The target is a bacterial sirohydrochlorin cobaltochelatase.

Target sequence: MQTKTLLLFHGTSGNEPLEKMSVFENNIRNFSKEDNDLTICYLKSQAPLLQTALERAAQKGISTIRVFPMFLLPGTHINSDIPAIIDNFNKNYTQVNVILEKCLTQDLYFAKYVSDRVK

Starting nanobody, the binder (both chains are numbered sequentially as shown): QVQLVESGGGLVQAGGSLKVSCAASGRTFSDLNVAWFRQAPGKEREFVSGIVSTGYKSYADSVKGRFTISRDNTKNTVSLQMDSLKPEDTAVYYCAAIDYGRFNIRNPKVYAYWGQGTQVTVSS

Predicted complex (target, then binder):
């Protein structure tokens, strides 16, 4: 079973954030010892959008897609917008499993990171 | 472990209304996605409506506008208000639940916990 990982950001206007995201992506890949199938996608303003990234993964025969929302707090995007996009995707791709991970402040490792940095 | 018990089924005339309820027991009900499925004789179990732990609601096209799903976390219940009922809505209605992270809410195969079902019969 192939698994695709999507790192989901809100997105913003302009090219400057995209250049910084490329550095971040490279750092993730450099720290990873495995060749994980990872793509950065956006909720708004930048390509690929979440809907597009989900569809591309399904069209390549991916059966499980993990969505990591790179959001600090669970707000309207986490509670409604992202669930709606995933549900709409599953209307057309009923056999593809989507795993929606919790946001950053709900992740114990992120709490540990903050604790380490504030020492 | 989560245990689910449905109630509120019965016989109703076409055009009428009925409310089915699902009571859940367990320690993490607020982290559960809950859905209603139904199965008519000789047919496969089909998605009716679902509610994600965060409050997002989904409906099958065949019931949208007529059915309303709601959750009460303090009572550990999920309810399905069914209005403008049709004979085609006749089925055994099942409550199902799964932990938040599994998001294909329309697929019965992803659900870990199931109730026993409640019969809804709509007469013409």
């Amino acid at each position: 079973m192939q698994t695709k990982t999507l790192l989901l950001f809100h997105g913003t206007s302009g090219n400057e954030p995209l250049e910084k995201m490329s550095v971040f992506e490279n750092n993730i890949r450099n720290f990873s010892k495995e060749d994980n199938d990872l793509t950065i996608c956006y909720l708004k303003s930048q390509a690929p959008l979440l809907q597009t990234a989900l569809e591309r993964a399904a069209q390549k025969g991916i059966s499980t897609i993990r969505v990591f929302p790179m959001f600090l707090l669970p707000g309207t995007h986490i509670n409604s917008d992202i669930p709606a996009i995933i549900d709409n995707f599953n209307k057309n791709y009923t056999q593809v499993n989507v795993i929606l991970e919790k946001c950053l402040t709900q992740d114990l490792y992120f709490a540990k990171y903050v604790s380490d940095r504030v020492k | 472990q989560v245990q689910l018990v449905e109630s509120g089924g019965g016989l109703v005339q076409a055009g009428g209304s009925l409310k089915v309820s699902c009571a859940a027991s367990g320690r993490t009900f607020s982290d559960l996605n809950v859905a209603w499925f139904r199965q008519a004789p000789g047919k496969e179990r089909e998605f009716v409506s679902g509610i994600v732990s965060t409050g997002y609601k989904s409906y099958a096209d065949s019931v949208k506008g007529r059915f309303t799903i709601s959750r009460d976390n303090t009572k550990n219940t999920v309810s399905l208000q069914m209005d403008s009922l049709k004979p085609e809505d006749t089925a055994v209605y099942y409550c199902a639940a799964i932990d938040y992270g599994r998001f294909n809410i329309r697929n019965p195969k992803v659900y870990a916990y199931w109730g026993q079902g409640t019969q809804v019969t709509v007469s013409s």

All structures and binding effects here come from computation, not from measurement.

Step 1. Should N104R be considered a predicted gain-of-binding variant of the starting design?

Result: No, it is predicted to lose a great deal of binding. In the binder's CDR3, Asn104 rests against target Asn90 and hydrogen bonds to the backbone of target Thr94 and Val96. With arginine there is no reliable binding pose at all. A short amide suits close backbone contacts, which a long, charged side chain probably cannot reproduce. The starting design remains the parent, the design that receives the next mutation.

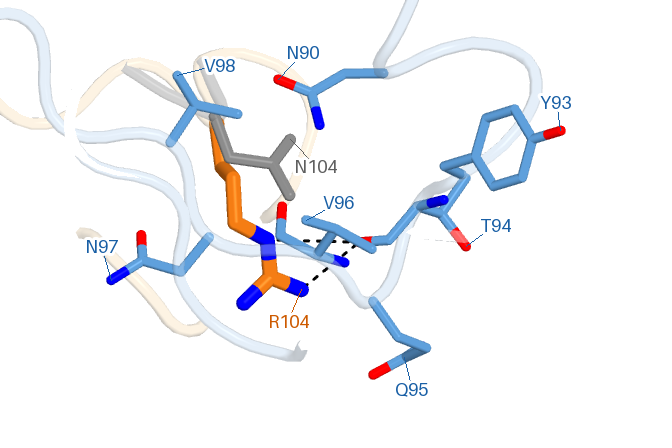
N104R near target Asn90, Thr94 and Val96, with the old side chain in gray, the new one in orange and target residues in blue. The close-ups each come from a single predicted structure, whose polar contacts are dashed; the text goes by what most predictions agree on, which may be fewer bonds.

Step 2. Is the F103L variant predicted to hold the target more tightly?

Result: Seemingly not; its grip stays similar. Phe103 in CDR3 lies against a hydrophobic patch formed by target Pro83, Ile86 and Leu100, and makes a backbone hydrogen bond with target Val98. Leucine preserves all of this, suggesting that the patch does not require an aromatic ring. The parent is unchanged.

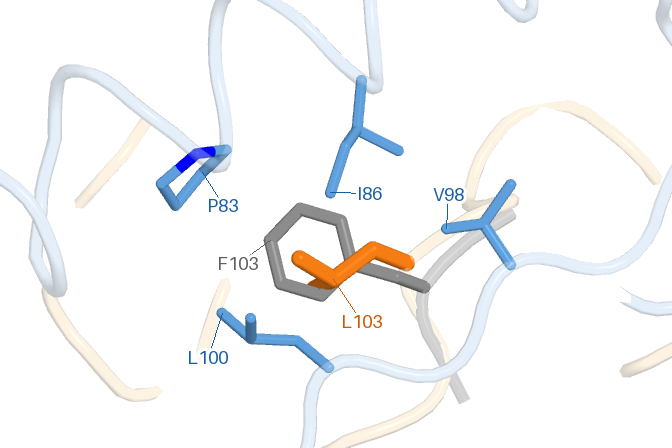
F103L with target Pro83, Ile86, Val98 and Leu100.

Step 3. Does Y100S give the target a stronger predicted partner than the parent?

Result: No, a roughly equivalent one. The binder's Tyr100, in CDR3, leans on target Lys102, whereas the small serine makes no lasting contact. That ring-to-lysine packing appears to contribute little. The mutation is not kept.

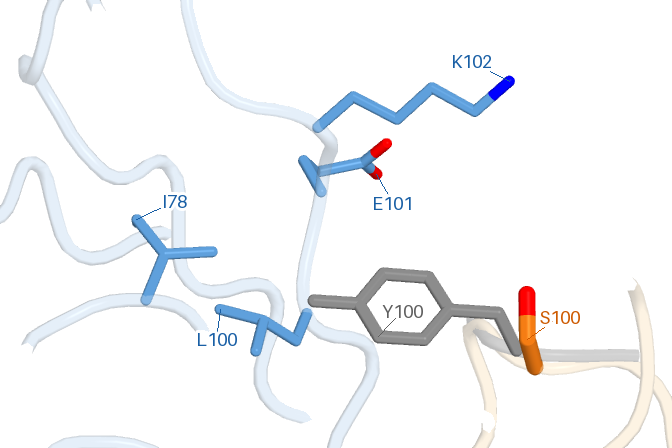
Y100S near target Leu100 and Lys102.

Step 4. What is the net effect of F103M on predicted binding?

Result: A net gain. Methionine retains the packing against target Pro83, Ile86 and Leu100 and the backbone bond to Val98, and it now packs against Val98 too. Its flexible, unbranched side chain may follow this surface between helix and strand more closely than phenylalanine or leucine can. The F103M variant becomes the parent.

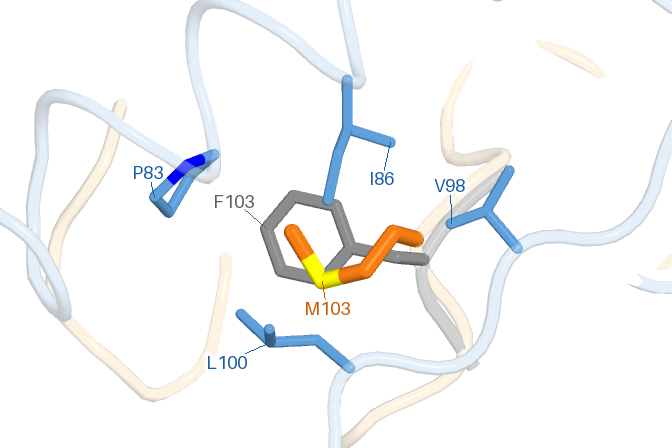
F103M with target Pro83, Ile86, Val98 and Leu100.

Step 5. Should Y56W be considered a gain-of-binding variant in the model?

Result: No, it loses predicted binding. Tyr56 in CDR2 covers Pro83, Ala84 and Asp87 on the target helix and hydrogen bonds to Asp87. The larger tryptophan extends the packing to target Ser80 but gives up that bond. In this parent, the extra surface apparently does not make up for losing the tyrosine hydroxyl. Tyr56 stays.

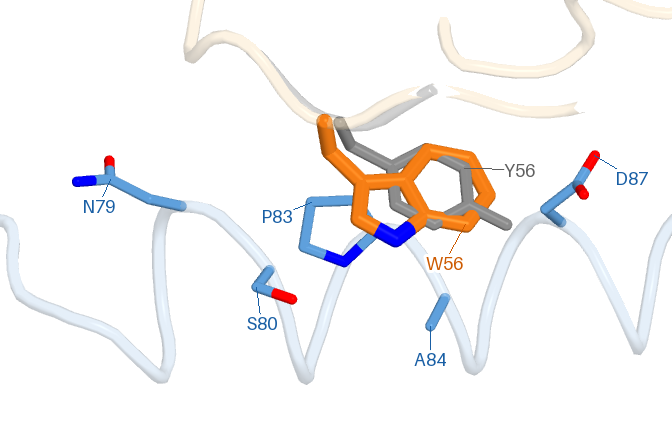
Y56W with target Ser80, Pro83, Ala84 and Asp87.

Step 6. Is the K109N variant expected to hold the target more tightly?

Result: Seemingly not; its grip is much the same. Neither lysine nor asparagine at this CDR3 position makes a persistent contact with the target, which may be why removing the positive charge matters so little. The parent keeps Lys109.

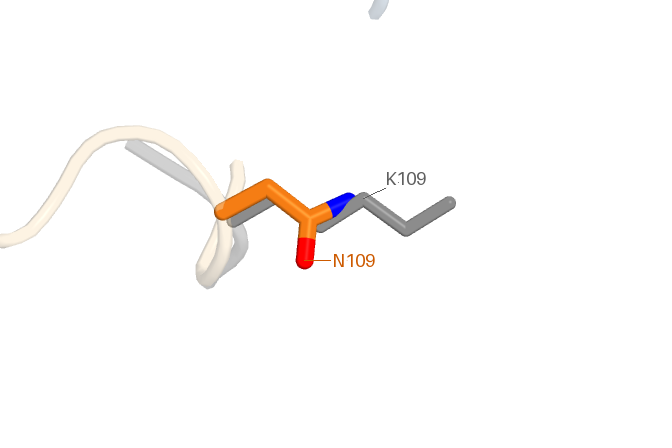
K109N, with no target residue near enough to be drawn.

Step 7. Does Y100V+G101V give the target a stronger predicted partner?

Result: No, a comparable one. In CDR3, Val100 loses the tyrosine's contact with target Lys102. Val101 keeps the glycine's backbone hydrogen bond to target Leu100 and adds packing against target Ile99. There is evidently room for a side chain at binder position 101, though the pair cannot tell us what either mutation does alone. Neither is carried forward.

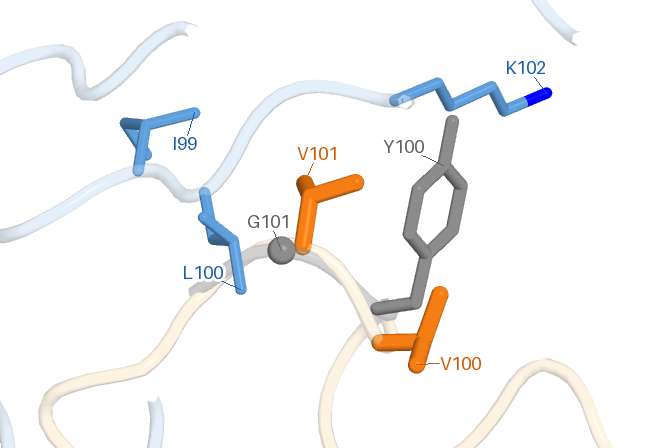
Y100V+G101V with target Ile99, Leu100 and Lys102.

Step 8. What is the net effect on predicted binding when the parent receives T54G+Y56P?

Result: A large net loss. Thr54 in CDR2 sits against target Asn79 and hydrogen bonds to its backbone, while glycine only grazes it. Pro56 touches target Asn79, Ser80 and Pro83, but loses the tyrosine's packing on Ala84 and Asp87 and its bond to Asp87. Glycine and proline may also reshape the loop. The loss cannot be assigned to either mutation, and both are dropped.

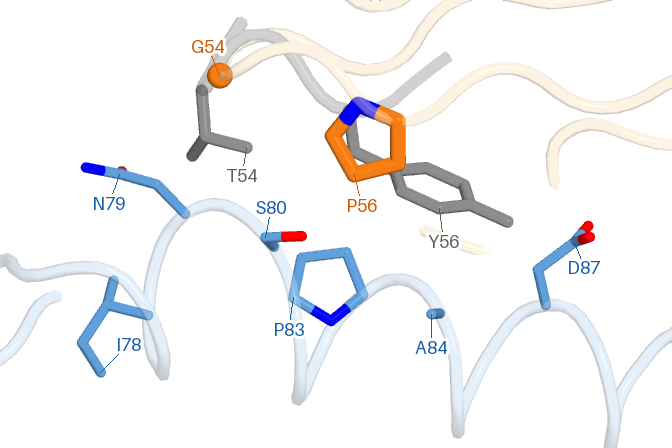
T54G+Y56P with target Asn79, Ser80, Pro83, Ala84 and Asp87.

Step 9. Should G101N be considered a predicted gain-of-binding variant?

Result: Yes, it gains binding in the model. Asn101 maintains the backbone bond to target Leu100 and packs against Ile99 on the same target strand, which glycine, lacking a side chain, does not. Yet valine makes the same contacts in step 7 with no overall gain, albeit alongside Y100V, so contacts alone do not fully explain the result. G101N joins F103M in the parent.

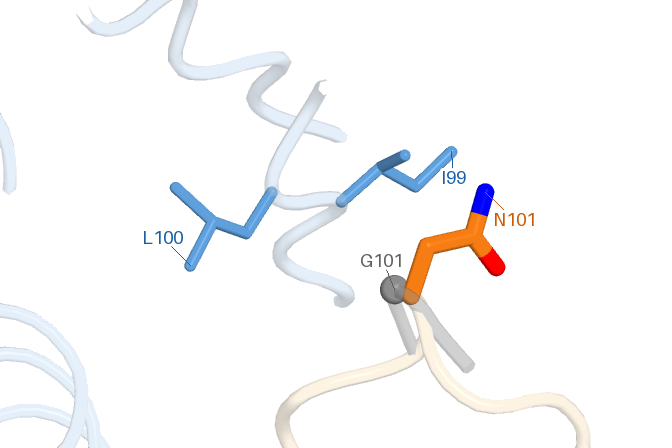
G101N with target Ile99 and Leu100.

Step 10. Is the R102T variant predicted to hold the target more tightly?

Result: Seemingly not; its grip stays similar. Arginine and threonine at this CDR3 position both just brush target Val98 and Ile99, so the side chain seems peripheral. The binder's Asn104 picks up a hydrogen bond to target Asn90, without a clear benefit. Arg102 stays.

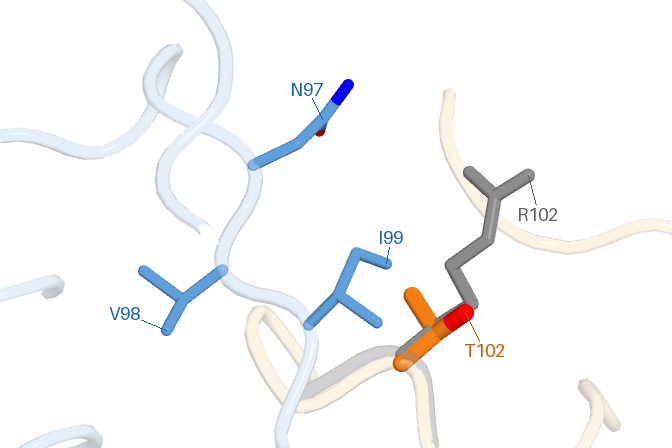
R102T near target Asn97, Val98 and Ile99.

Step 11. Does Y56W+V110F give the target a stronger predicted partner than the parent?

Result: Yes, a stronger partner. Trp56 again adds packing on target Ser80 and forfeits the bond to Asp87. In CDR3, Val110 hardly reaches target Asn97, but the larger Phe110 lies across Gln95, Val96 and Asn97, where a target loop runs into a strand. The binder's Asn107 also gains a hydrogen bond to target Gln95.

Since Y56W alone is unfavorable in step 5, Phe110 is a plausible source of the gain. However, V110F is not tested alone and the parent has changed since then, so this remains an inference. Both mutations enter the parent.

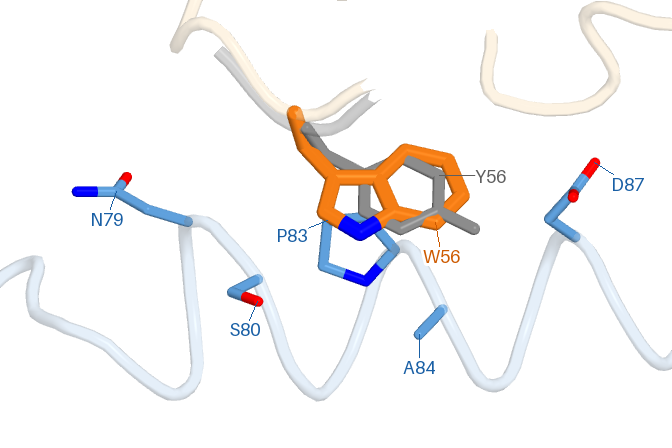
The Y56W site of Y56W+V110F, with target Ser80, Pro83, Ala84 and Asp87.

Step 12. What is the net effect of T54S+I98V on predicted binding?

Result: Essentially none. Serine keeps a hydroxyl at binder position 54, along with the threonine's packing on target Asn79 and hydrogen bond to its backbone. Binder position 98, in CDR3, has no stable target contact as isoleucine or valine. Each mutation trims a methyl group without altering the contacts, and neither is kept.

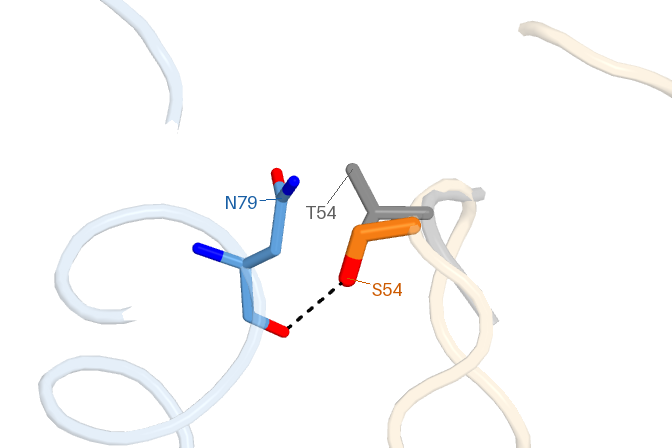
The T54S site of T54S+I98V, with target Asn79.

Step 13. Should K109N+Y111F be considered a gain-of-binding variant in the model?

Result: No, the predicted effect is neutral. The pair removes a charge and a hydroxyl from CDR3, but neither position engages the target consistently before or after. This agrees with K109N alone in step 6. The parent is unchanged.

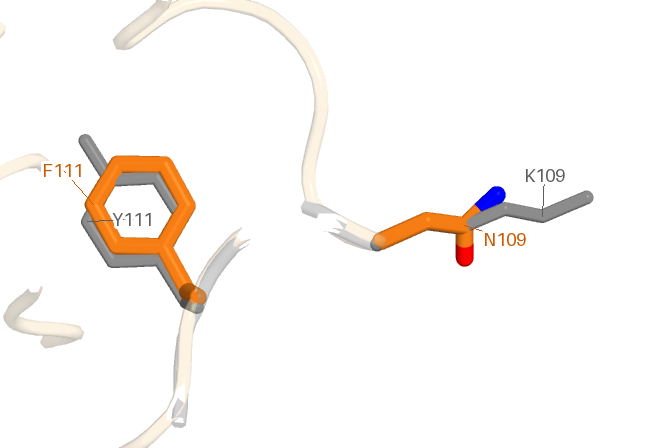
K109N+Y111F, with no target residue close enough to be shown.

Step 14. Is the N101H+N104H variant expected to hold the target more tightly?

Result: Seemingly not; its predicted grip loosens sharply. His101 preserves the packing on target Ile99 and the backbone bond to Leu100. His104 still touches target Asn90 but loses the bonds to the backbone of Thr94 and Val96, and the binder's Asn107 loses its bond to target Gln95. Together with step 1, this points to position 104 as the likelier cause, perhaps because a ring cannot match the amide's geometry. A cost from His101 cannot be excluded. Both asparagines stay.

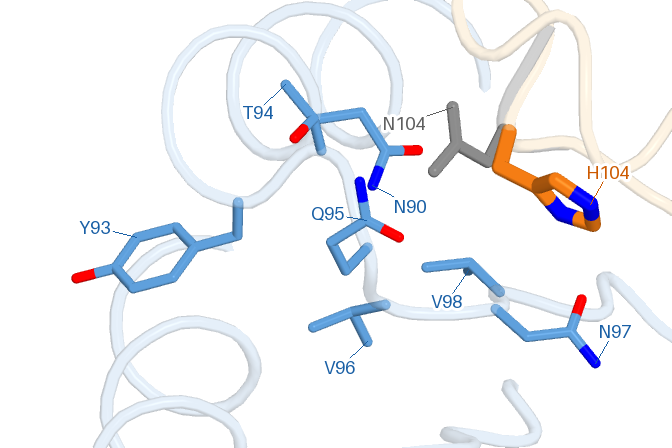
The N104H site of N101H+N104H, with target Asn90, Thr94, Gln95 and Val96.

Step 15. Does T54S alone give the target a stronger predicted partner?

Result: No, an equivalent one. As in step 12, serine reproduces the threonine's packing and hydrogen bond at target Asn79. Isolating the mutation suggests that the threonine methyl group is dispensable. The parent retains Thr54.

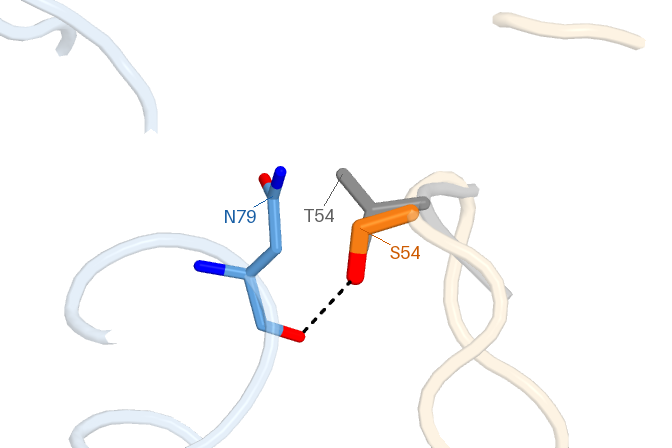
T54S with target Asn79.

Step 16. What is the net effect of Y100P on predicted binding?

Result: No appreciable effect. Like serine and valine before it, proline gives up the contact with target Lys102. Even its constrained backbone is tolerated, reinforcing the view that binder position 100 does little at this interface. Tyr100 stays.

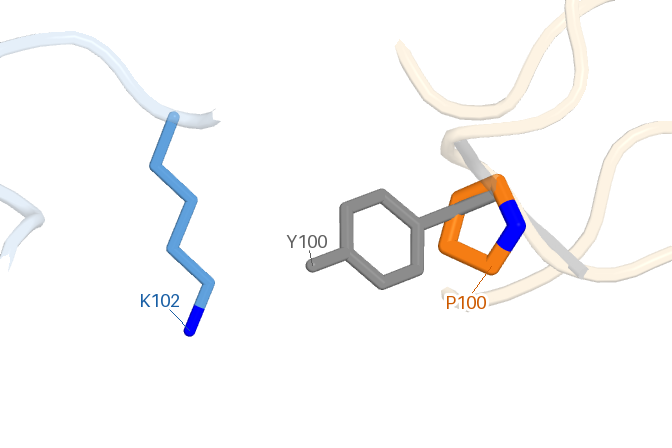
Y100P with target Lys102.

Step 17. Should V52I be considered a predicted gain-of-binding variant?

Result: No, binding is about the same in the model. Val52 in CDR2 makes no sustained target contact, while the slightly longer isoleucine reaches target Pro83. The binder's Trp56 and Met103 already pack against that proline, so further contact may add little. The mutation is not kept.

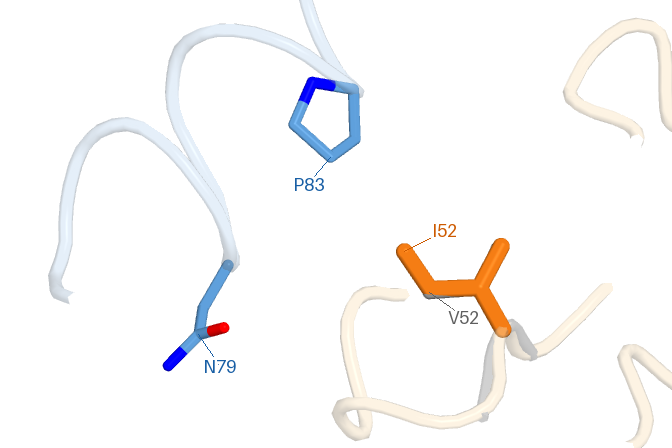
V52I near target Asn79 and Pro83.

The best design overall is the parent formed in step 11, carrying Y56W+G101N+F103M+V110F. It is predicted to bind far better than the starting design, and its interface is modelled with confidence.

Final sequence: QVQLVESGGGLVQAGGSLKVSCAASGRTFSDLNVAWFRQAPGKEREFVSGIVSTGWKSYADSVKGRFTISRDNTKNTVSLQMDSLKPEDTAVYYCAAIDYNRMNIRNPKFYAYWGQGTQVTVSS

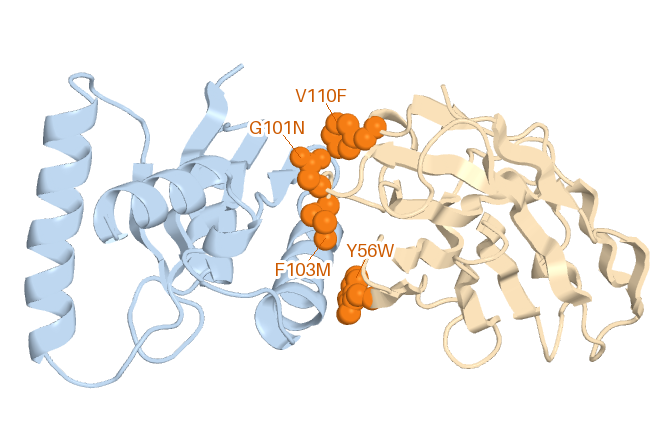
The whole final complex, with the target in pale blue, the binder in pale orange and the side chains that differ from the start as orange spheres.

What does this target want from a binder? The predictions favor a CDR3 that pairs with the target strand through backbone hydrogen bonds, from binder position 101 to target Leu100 and from 103 to target Val98. Position 103 suits a hydrophobic side chain against target Pro83, Ile86, Val98 and Leu100, with methionine the best of those tried. At 101, asparagine packed against target Ile99 is preferred to glycine. At 104, the predictions favor keeping asparagine for its bonds to the backbone of target Thr94 and Val96. A large aromatic residue at 110, covering target Gln95 to Asn97, appears useful, with Asn107 bonding nearby, though the evidence comes from a paired mutation.

Along the target helix, the predictions favor a small hydroxyl-bearing residue at binder position 54, threonine or serine, for target Asn79, and an aromatic ring at 56 over target Pro83, Ala84 and Asp87. Tyrosine does better in the direct comparison, and tryptophan is part of a gain only alongside Phe110. Target Asp87 also receives a hydrogen bond from the binder's Ser58 and a salt bridge from its Arg106, which lies close to the like charge of target Lys91. Neither binder position is varied here, so their importance is untested.

The predictions argue against bulkier replacements for the binder's Asn104, and against glycine at 54 combined with proline at 56. They show little benefit from the mutations tried at binder positions 52, 98, 100, 102, 109 and 111, where contact with the target is absent or appears dispensable.